The target was a bacterial glyoxalase/bleomycin resistance protein/dioxygenase.

Target sequence: MKRFHIALAVANLDESIGDYSRRLGQSPSAVVPGQYAMWRTDLLNFSINEKPEKAGQLRHIGFEDDAAEGYSSSFDVNGLEWELFSAAEQDARIVSTYGIPAPR

Starting nanobody, numbered sequentially: QVQLQESGGGLVQAGGSLKLSCTASGLTISRYLMGWFRQIARKKREFVASISASGVFTNYLDSVKGRFIISRDDAKNTLYLQMNSLKPEDTAVYYCAALKGGIFSRPPNEYDYWGQGTQVTVSS

Backbone model:
Amino acid sequence: MKRFHIALAVANLDESIGDYSRRLGQSPSAVVPGQYAMWRTDLLNFSINEKPEKAGQLRHIGFEDDAAEGYSSSFDVNGLEWELFSAAEQDARIVSTYGIPAPR
Amino acid sequence: QVQLQESGGGLVQAGGSLKLSCTASGLTISRYLMGWFRQIARKKREFVASISASGVFTNYLDSVKGRFIISRDDAKNTLYLQMNSLKPEDTAVYYCAALKGGIFSRPPNEYDYWGQGTQVTVSS
């Protein structure tokens, strides 16, 4: 299983959760109040961080891949960062970092 | 308003130790991924260590593993960096920083709140 990963900065987390949940057709898979949200669809790992001064900026992209061993990233020829991680690694990090339920 | 204030820097001989502190106001450090960075003049800030909001995850720059220990005291809202076996190449301005929504280690430009820095100078 492989999902394309997109990470954006947003101005207001709660407003963005409403808008992106409507666009993606589901509620977030994980929410850290005032800080972060992530949606995991069939094809997409979509995450947002509340950073008002950078709202609308692409932070990085990458792949969520079940075959990934740990976390890694690299920069492409244009300076864009590409991450690679498994869903299990991301879930473990979210749970351990914030002490919230595992992402759905 | 959020403020992070570093202290504990200074001059130390190679092989010596220092303990840096970062006291926060306007945020509760146990709700954020907290990190230490360092900057040598004319170079980009370099990641040194991070600790997760829960305290379960710590990460270290490979060159400081085994010498530096990140920790915190939630009751004092204070982050620490114990630096042992210091080398001249550890000479830098050290910054603490807080990251909103931090999952994995991130480059300095993604951190949301920064201290003013404290100078560490390691003489040979």

All binding effects here came from structure prediction, so both structures and outcomes were computed rather than measured.

The first mutant combined F to W at position 104 with R to N at 106, and what that did, basically, was sharply reduce predicted binding. The model could not place it reliably. In CDR3, F104 had nestled against target Y71, F85, E89, Q90 and R93, while R106 had salt-bridged target E81 and E83, which neutral asparagine cannot do.

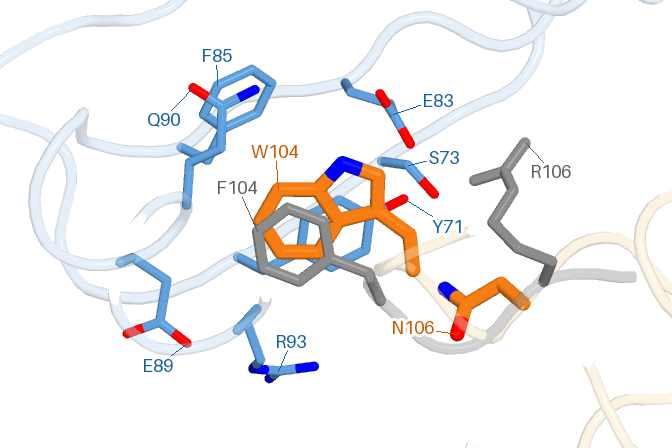
F104W and R106N near target Y71, E83 and F85, with old side chains gray, new ones orange and target residues blue. Only one of the repeated predictions is pictured each time, with dashes for its possible hydrogen bonds; some don't hold up in repeat predictions, and the text doesn't count them.

When we introduced R to N at position 31, Y to S at 32 and K to Y at 100, we saw much looser predicted binding. Both CDR1 residues had touched target Q35, and K100 had salt-bridged target E50. Losing that charge pair may have mattered, but no dependable pose emerged.

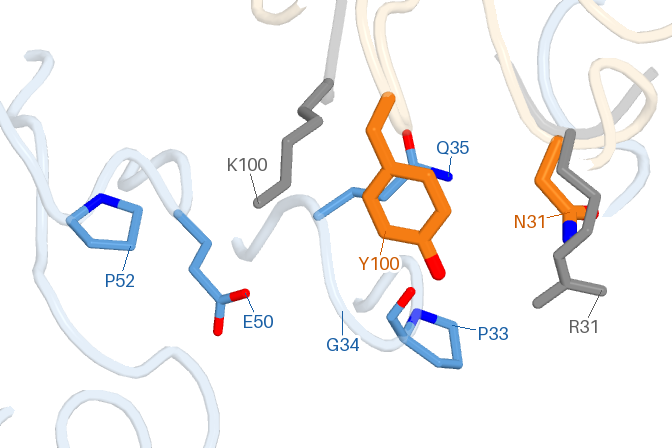
K100Y and R31N laid onto the earlier pose, near target Q35 and E50.

With Y to W at position 32, S to I at 54 and N to R at 109, predicted affinity came out far behind the parent sequence. Placement was uncertain. S54 in CDR2 had hydrogen-bonded to the backbone of target S96, using a hydroxyl that isoleucine lacks.

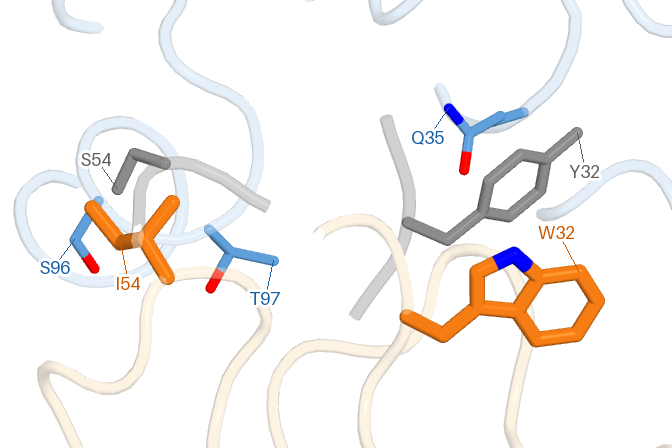
S54I and Y32W near target Q35, S96 and T97.

Per the model, K to E at position 100 plus F to W at 104 probably lowered affinity greatly. There was no trustworthy pose, though reversing the charge beside target E50 could have turned attraction into repulsion.

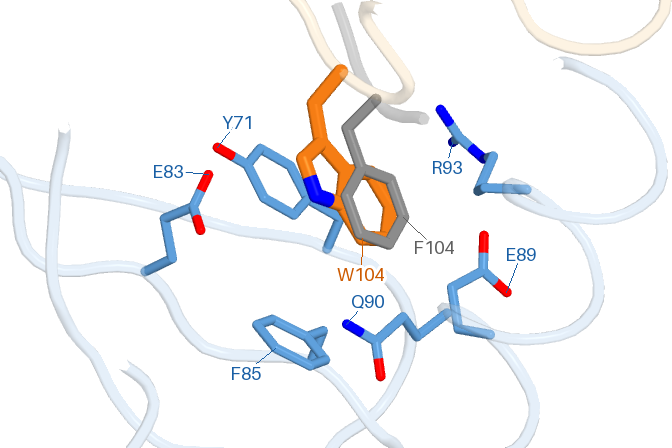
F104W near target Y71, F85 and R93.

As for G to V at position 101, I to R at 103 and R to K at 106, the binder ended up predicted to bind far worse. It found no settled position. Valine may have crowded the spot where G101's backbone bonded to target Q35 and N49, and arginine brought charge where I103 had lain against target Y36, R93, I94 and Y98.

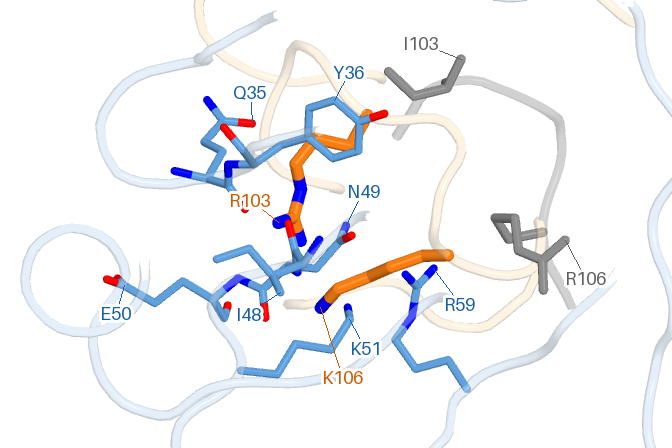
I103R and R106K laid onto the earlier pose, near target Y36, N49 and R59.

What G to A at position 102 and E to Y at 110 did was cut predicted binding severely. The pose was unresolved, but tyrosine could not have kept E110's salt bridge to target R59.

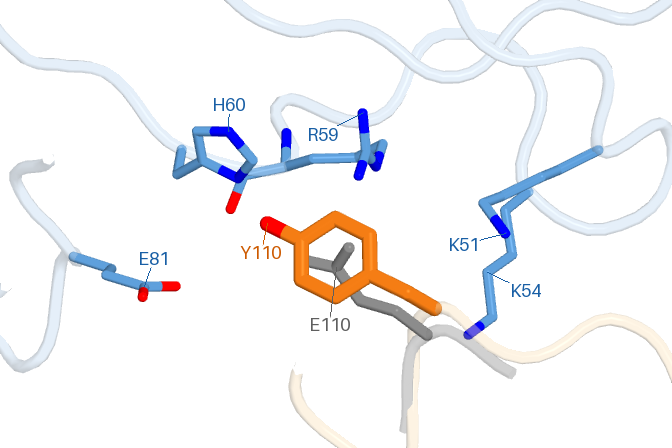
E110Y laid onto the earlier pose, near target R59, H60 and E81.

Introducing L to Y at position 99, G to P at 101 and D to T at 112 gave much looser modelled binding. No reliable complex emerged. Proline lacks a backbone NH, so it may have disrupted G101's hydrogen bonding, and threonine gave up D112's salt bridge to target K51.

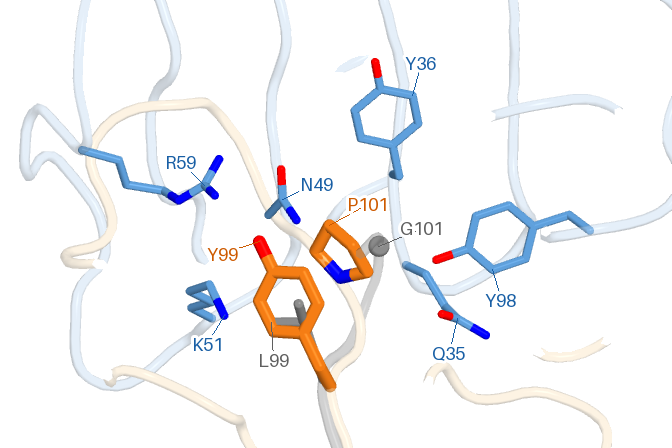
G101P and L99Y laid onto the earlier pose, near target Q35, N49 and K51.

For N to D at position 59, G to Y at 102 and R to H at 106, computed affinity came out behind the parent sequence. The nanobody shifted, with its D59 pairing with target R93 and its Y102 resting against target N49, K51 and R59. H106 hydrogen-bonded to target S73, but arginine's salt bridges were gone, as were some contacts with target Q35 and T97. Those losses perhaps outweighed the gains.

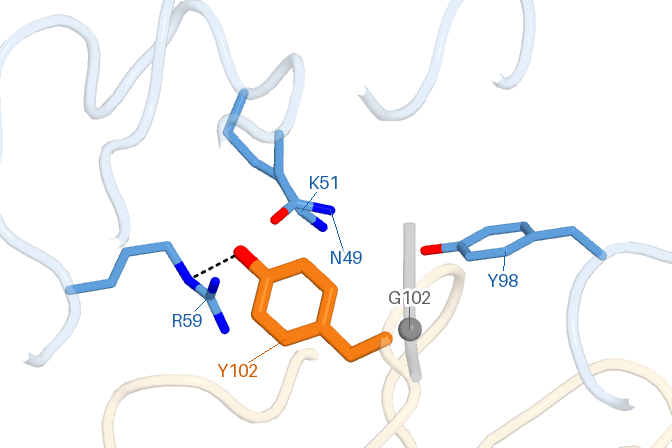
G102Y near target N49, K51, R59 and Y98.

Per the model, K to Y at position 100, F to W at 104 and E to D at 110 probably weakened affinity a great deal. The salt bridge to target E50 was forfeited and the acid facing target R59 shortened, but without a credible pose the cause stayed open.

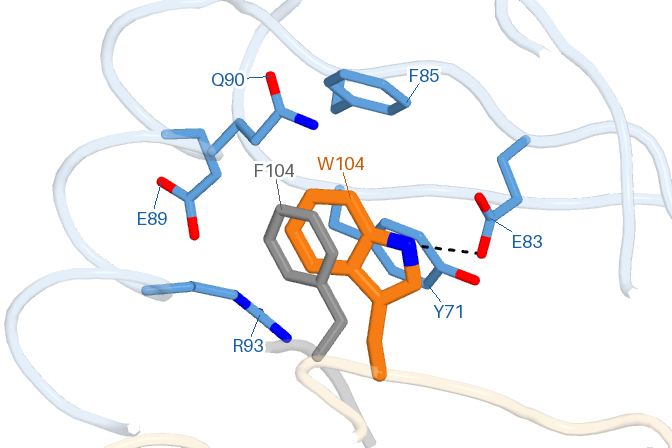
F104W near target Y71, E83 and F85.

As for F to Y at position 57 and P to S at 107, the binder ended up predicted to bind better, and this became the parent sequence. Y57 in CDR2 touched target A92 as well as R93. Where proline had made no lasting contact, S107 met target F75 and E81 and bonded to E81 through the backbone, plausibly because serine has a free NH. The pose shifted too, shedding some contacts with target Q35 and T97 and leaving F104 against target Y71, S72, S73 and E83. Neither swap was tested alone.

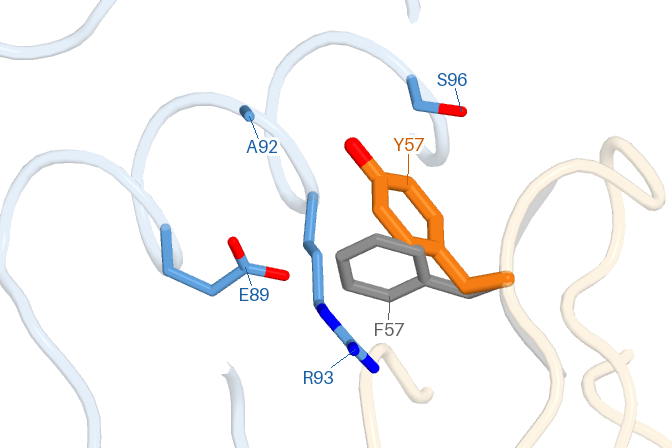
F57Y near target A92, R93 and S96, with the old binder laid onto the new pose.

What S to W at position 54, I to L at 103 and E to R at 110 did was sharply reduce predicted binding against this new parent. Docking was uncertain. Tryptophan removed the hydroxyl that bonded to target S96, and arginine put a like charge beside target R59.

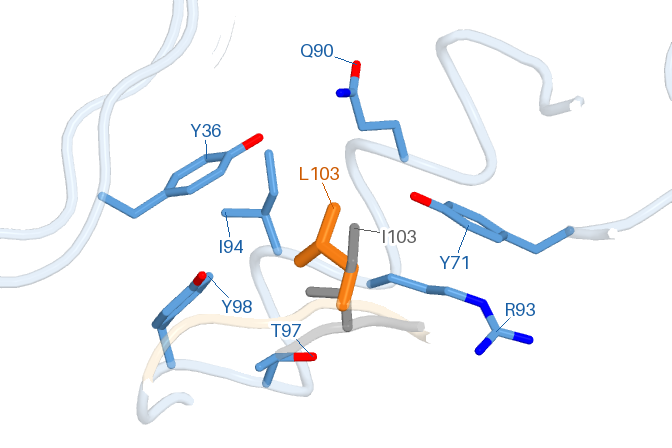
I103L near target Y71, R93, I94 and T97.

When we introduced G to A at position 101, F to W at 104 and E to N at 110, we saw far looser predicted binding. The model settled on no pose. Even a methyl might have disturbed G101's backbone bonds to target N49 and Y98, and asparagine could not salt-bridge target R59.

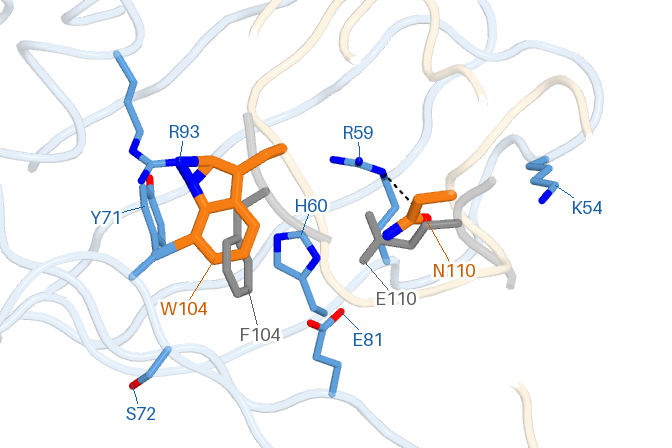
F104W and E110N near target R59, H60 and Y71.

With G to D at position 102, F to W at 104 and E to D at 110, predicted affinity came out far behind the parent sequence. Yet both aspartates salt-bridged target R59, and W104 lay against target Y71, F85, Q90 and R93 while hydrogen-bonding to E83. Bonds from binder I103 and R106 to target R93 and S73 disappeared, but the contacts did not explain so large a drop.

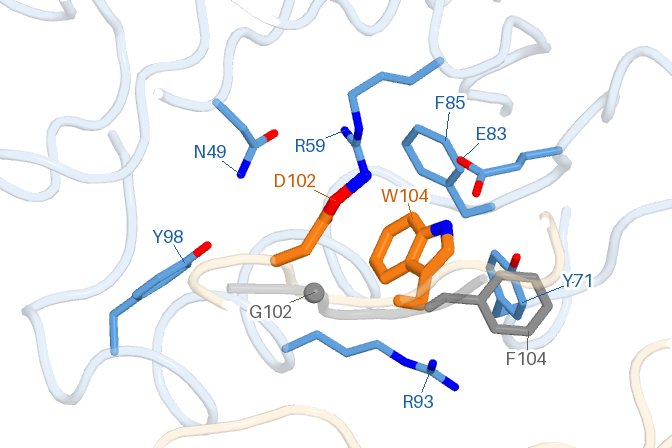
F104W and G102D near target R59, Y71, E83 and F85.

Per the model, G to K at position 101, I to F at 103 and Y to D at 111 probably lowered affinity drastically. Placement was unreliable. The added bulk may not have fitted where G101 approached target N49 and I103 met target Y71, I94 and T97.

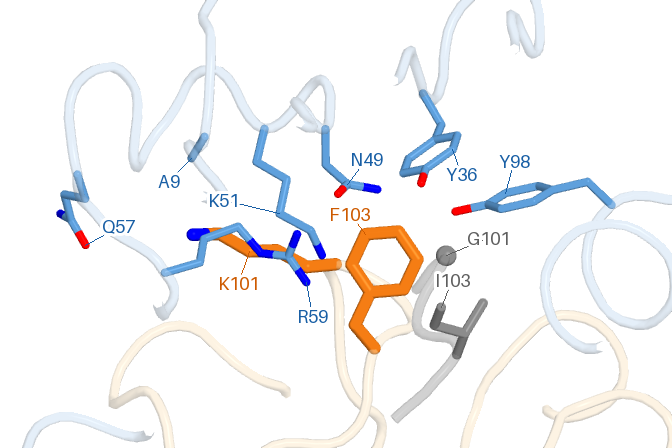
I103F and G101K laid onto the earlier pose, near target Y36, N49 and Y98.

As for I to Q at position 103 and S to I at 107, the binder ended up with far worse predicted binding and no convincing pose. Glutamine made a hydrophobic contact polar, while isoleucine put a greasy group beside target E81. Either could have hurt.

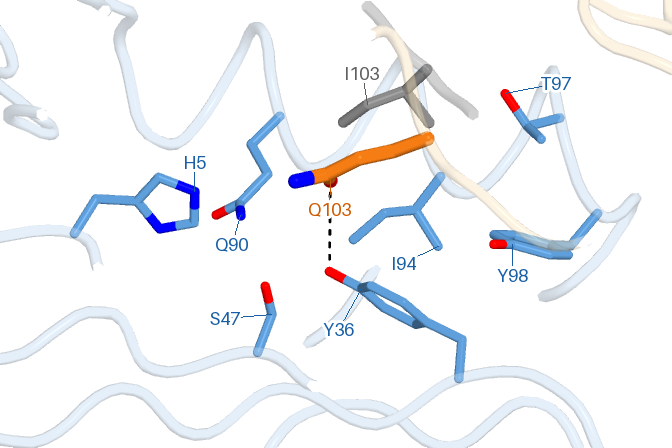
I103Q near target I94, T97 and Y98.

What K to L at position 100, F to W at 104 and Y to W at 111 did was boost predicted binding, so all three were carried forward. W104 kept phenylalanine's neighbours and added hydrogen bonds to target S73 and E81. L100 and W111 retained backbone bonds to target K51 and K54, and lysine's charge was probably dispensable now that it no longer paired with target E50. Binder S107 gained a bond to target E81, although G101, I103 and R106 each lost a hydrogen bond. Since W104 had also appeared in several much poorer mutants, its value likely depended on the pose and the accompanying swaps.

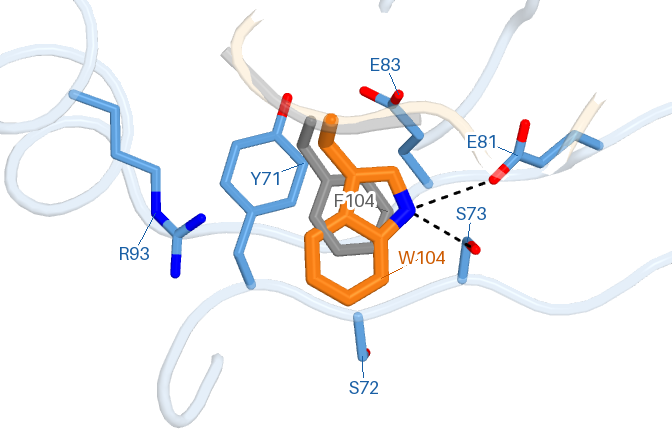
F104W near target Y71, S73, E81 and E83.

Introducing G to E at position 102, R to L at 106 and N to W at 109 gave tighter predicted binding, and these swaps were kept. Where glycine had only grazed target T97, E102 touched target N49, bonded through the backbone to Y98 and took over the salt bridge to R59 from binder E110. R106 had already lost its salt bridges in this pose, and L106 lay against target S73, F75 and E81, a surface that plausibly suited a nonpolar chain. W109 kept its backbone bond to target K54, while W111 lost its own. No swap could be credited alone.

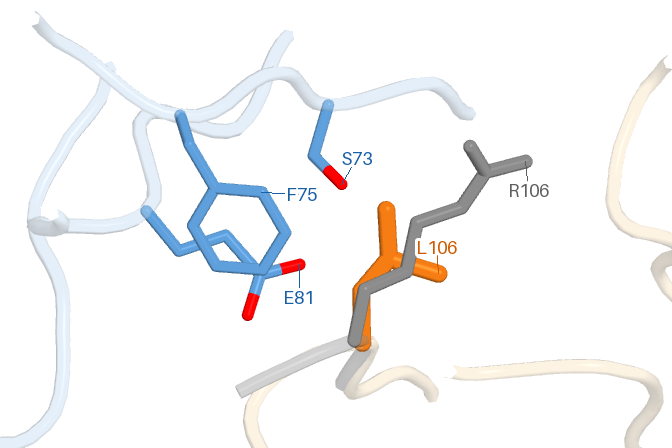
R106L near target S73, F75 and E81.

That mutant was the best overall, predicted to bind far better than the start, with a confidently modelled interface: QVQLQESGGGLVQAGGSLKLSCTASGLTISRYLMGWFRQIARKKREFVASISASGVYTNYLDSVKGRFIISRDDAKNTLYLQMNSLKPEDTAVYYCAALLGEIWSLSPWEWDYWGQGTQVTVSS

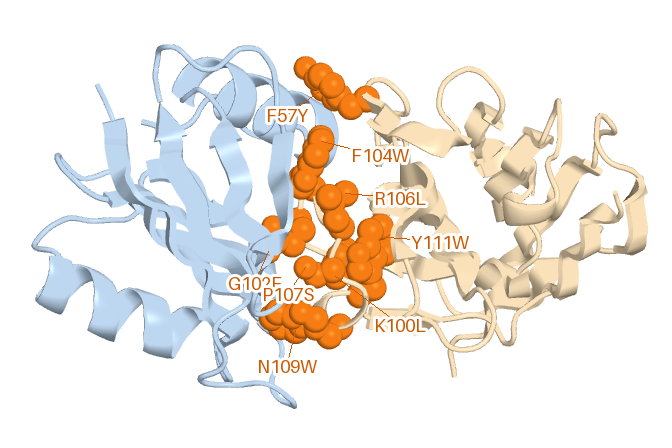
The final complex, with the target pale blue, the binder pale orange and side chains that differ from the start as orange spheres.

The predictions favored an interface carried mostly by CDR3, with CDR2's S54 and Y57 meeting target S96 and R93. They favored glycine at binder position 101 for backbone bonds to target N49 and Y98, isoleucine at 103 against the helix bearing target I94, and a hydrogen-bonding aromatic at 104 by target Y71, S73 and E81. Leucine suited 100 and 106 in the final pose, and serine at 107 bonded to target E81. Acidic side chains fitted near the target's positive residues, with E102 at R59, E110 at R59 and H60, and D112 at K51.

Every mutant that replaced binder S54, G101, I103, E110 or D112 was predicted to be far worse. Those swaps always came with others, so the case for avoiding them was suggestive rather than proven.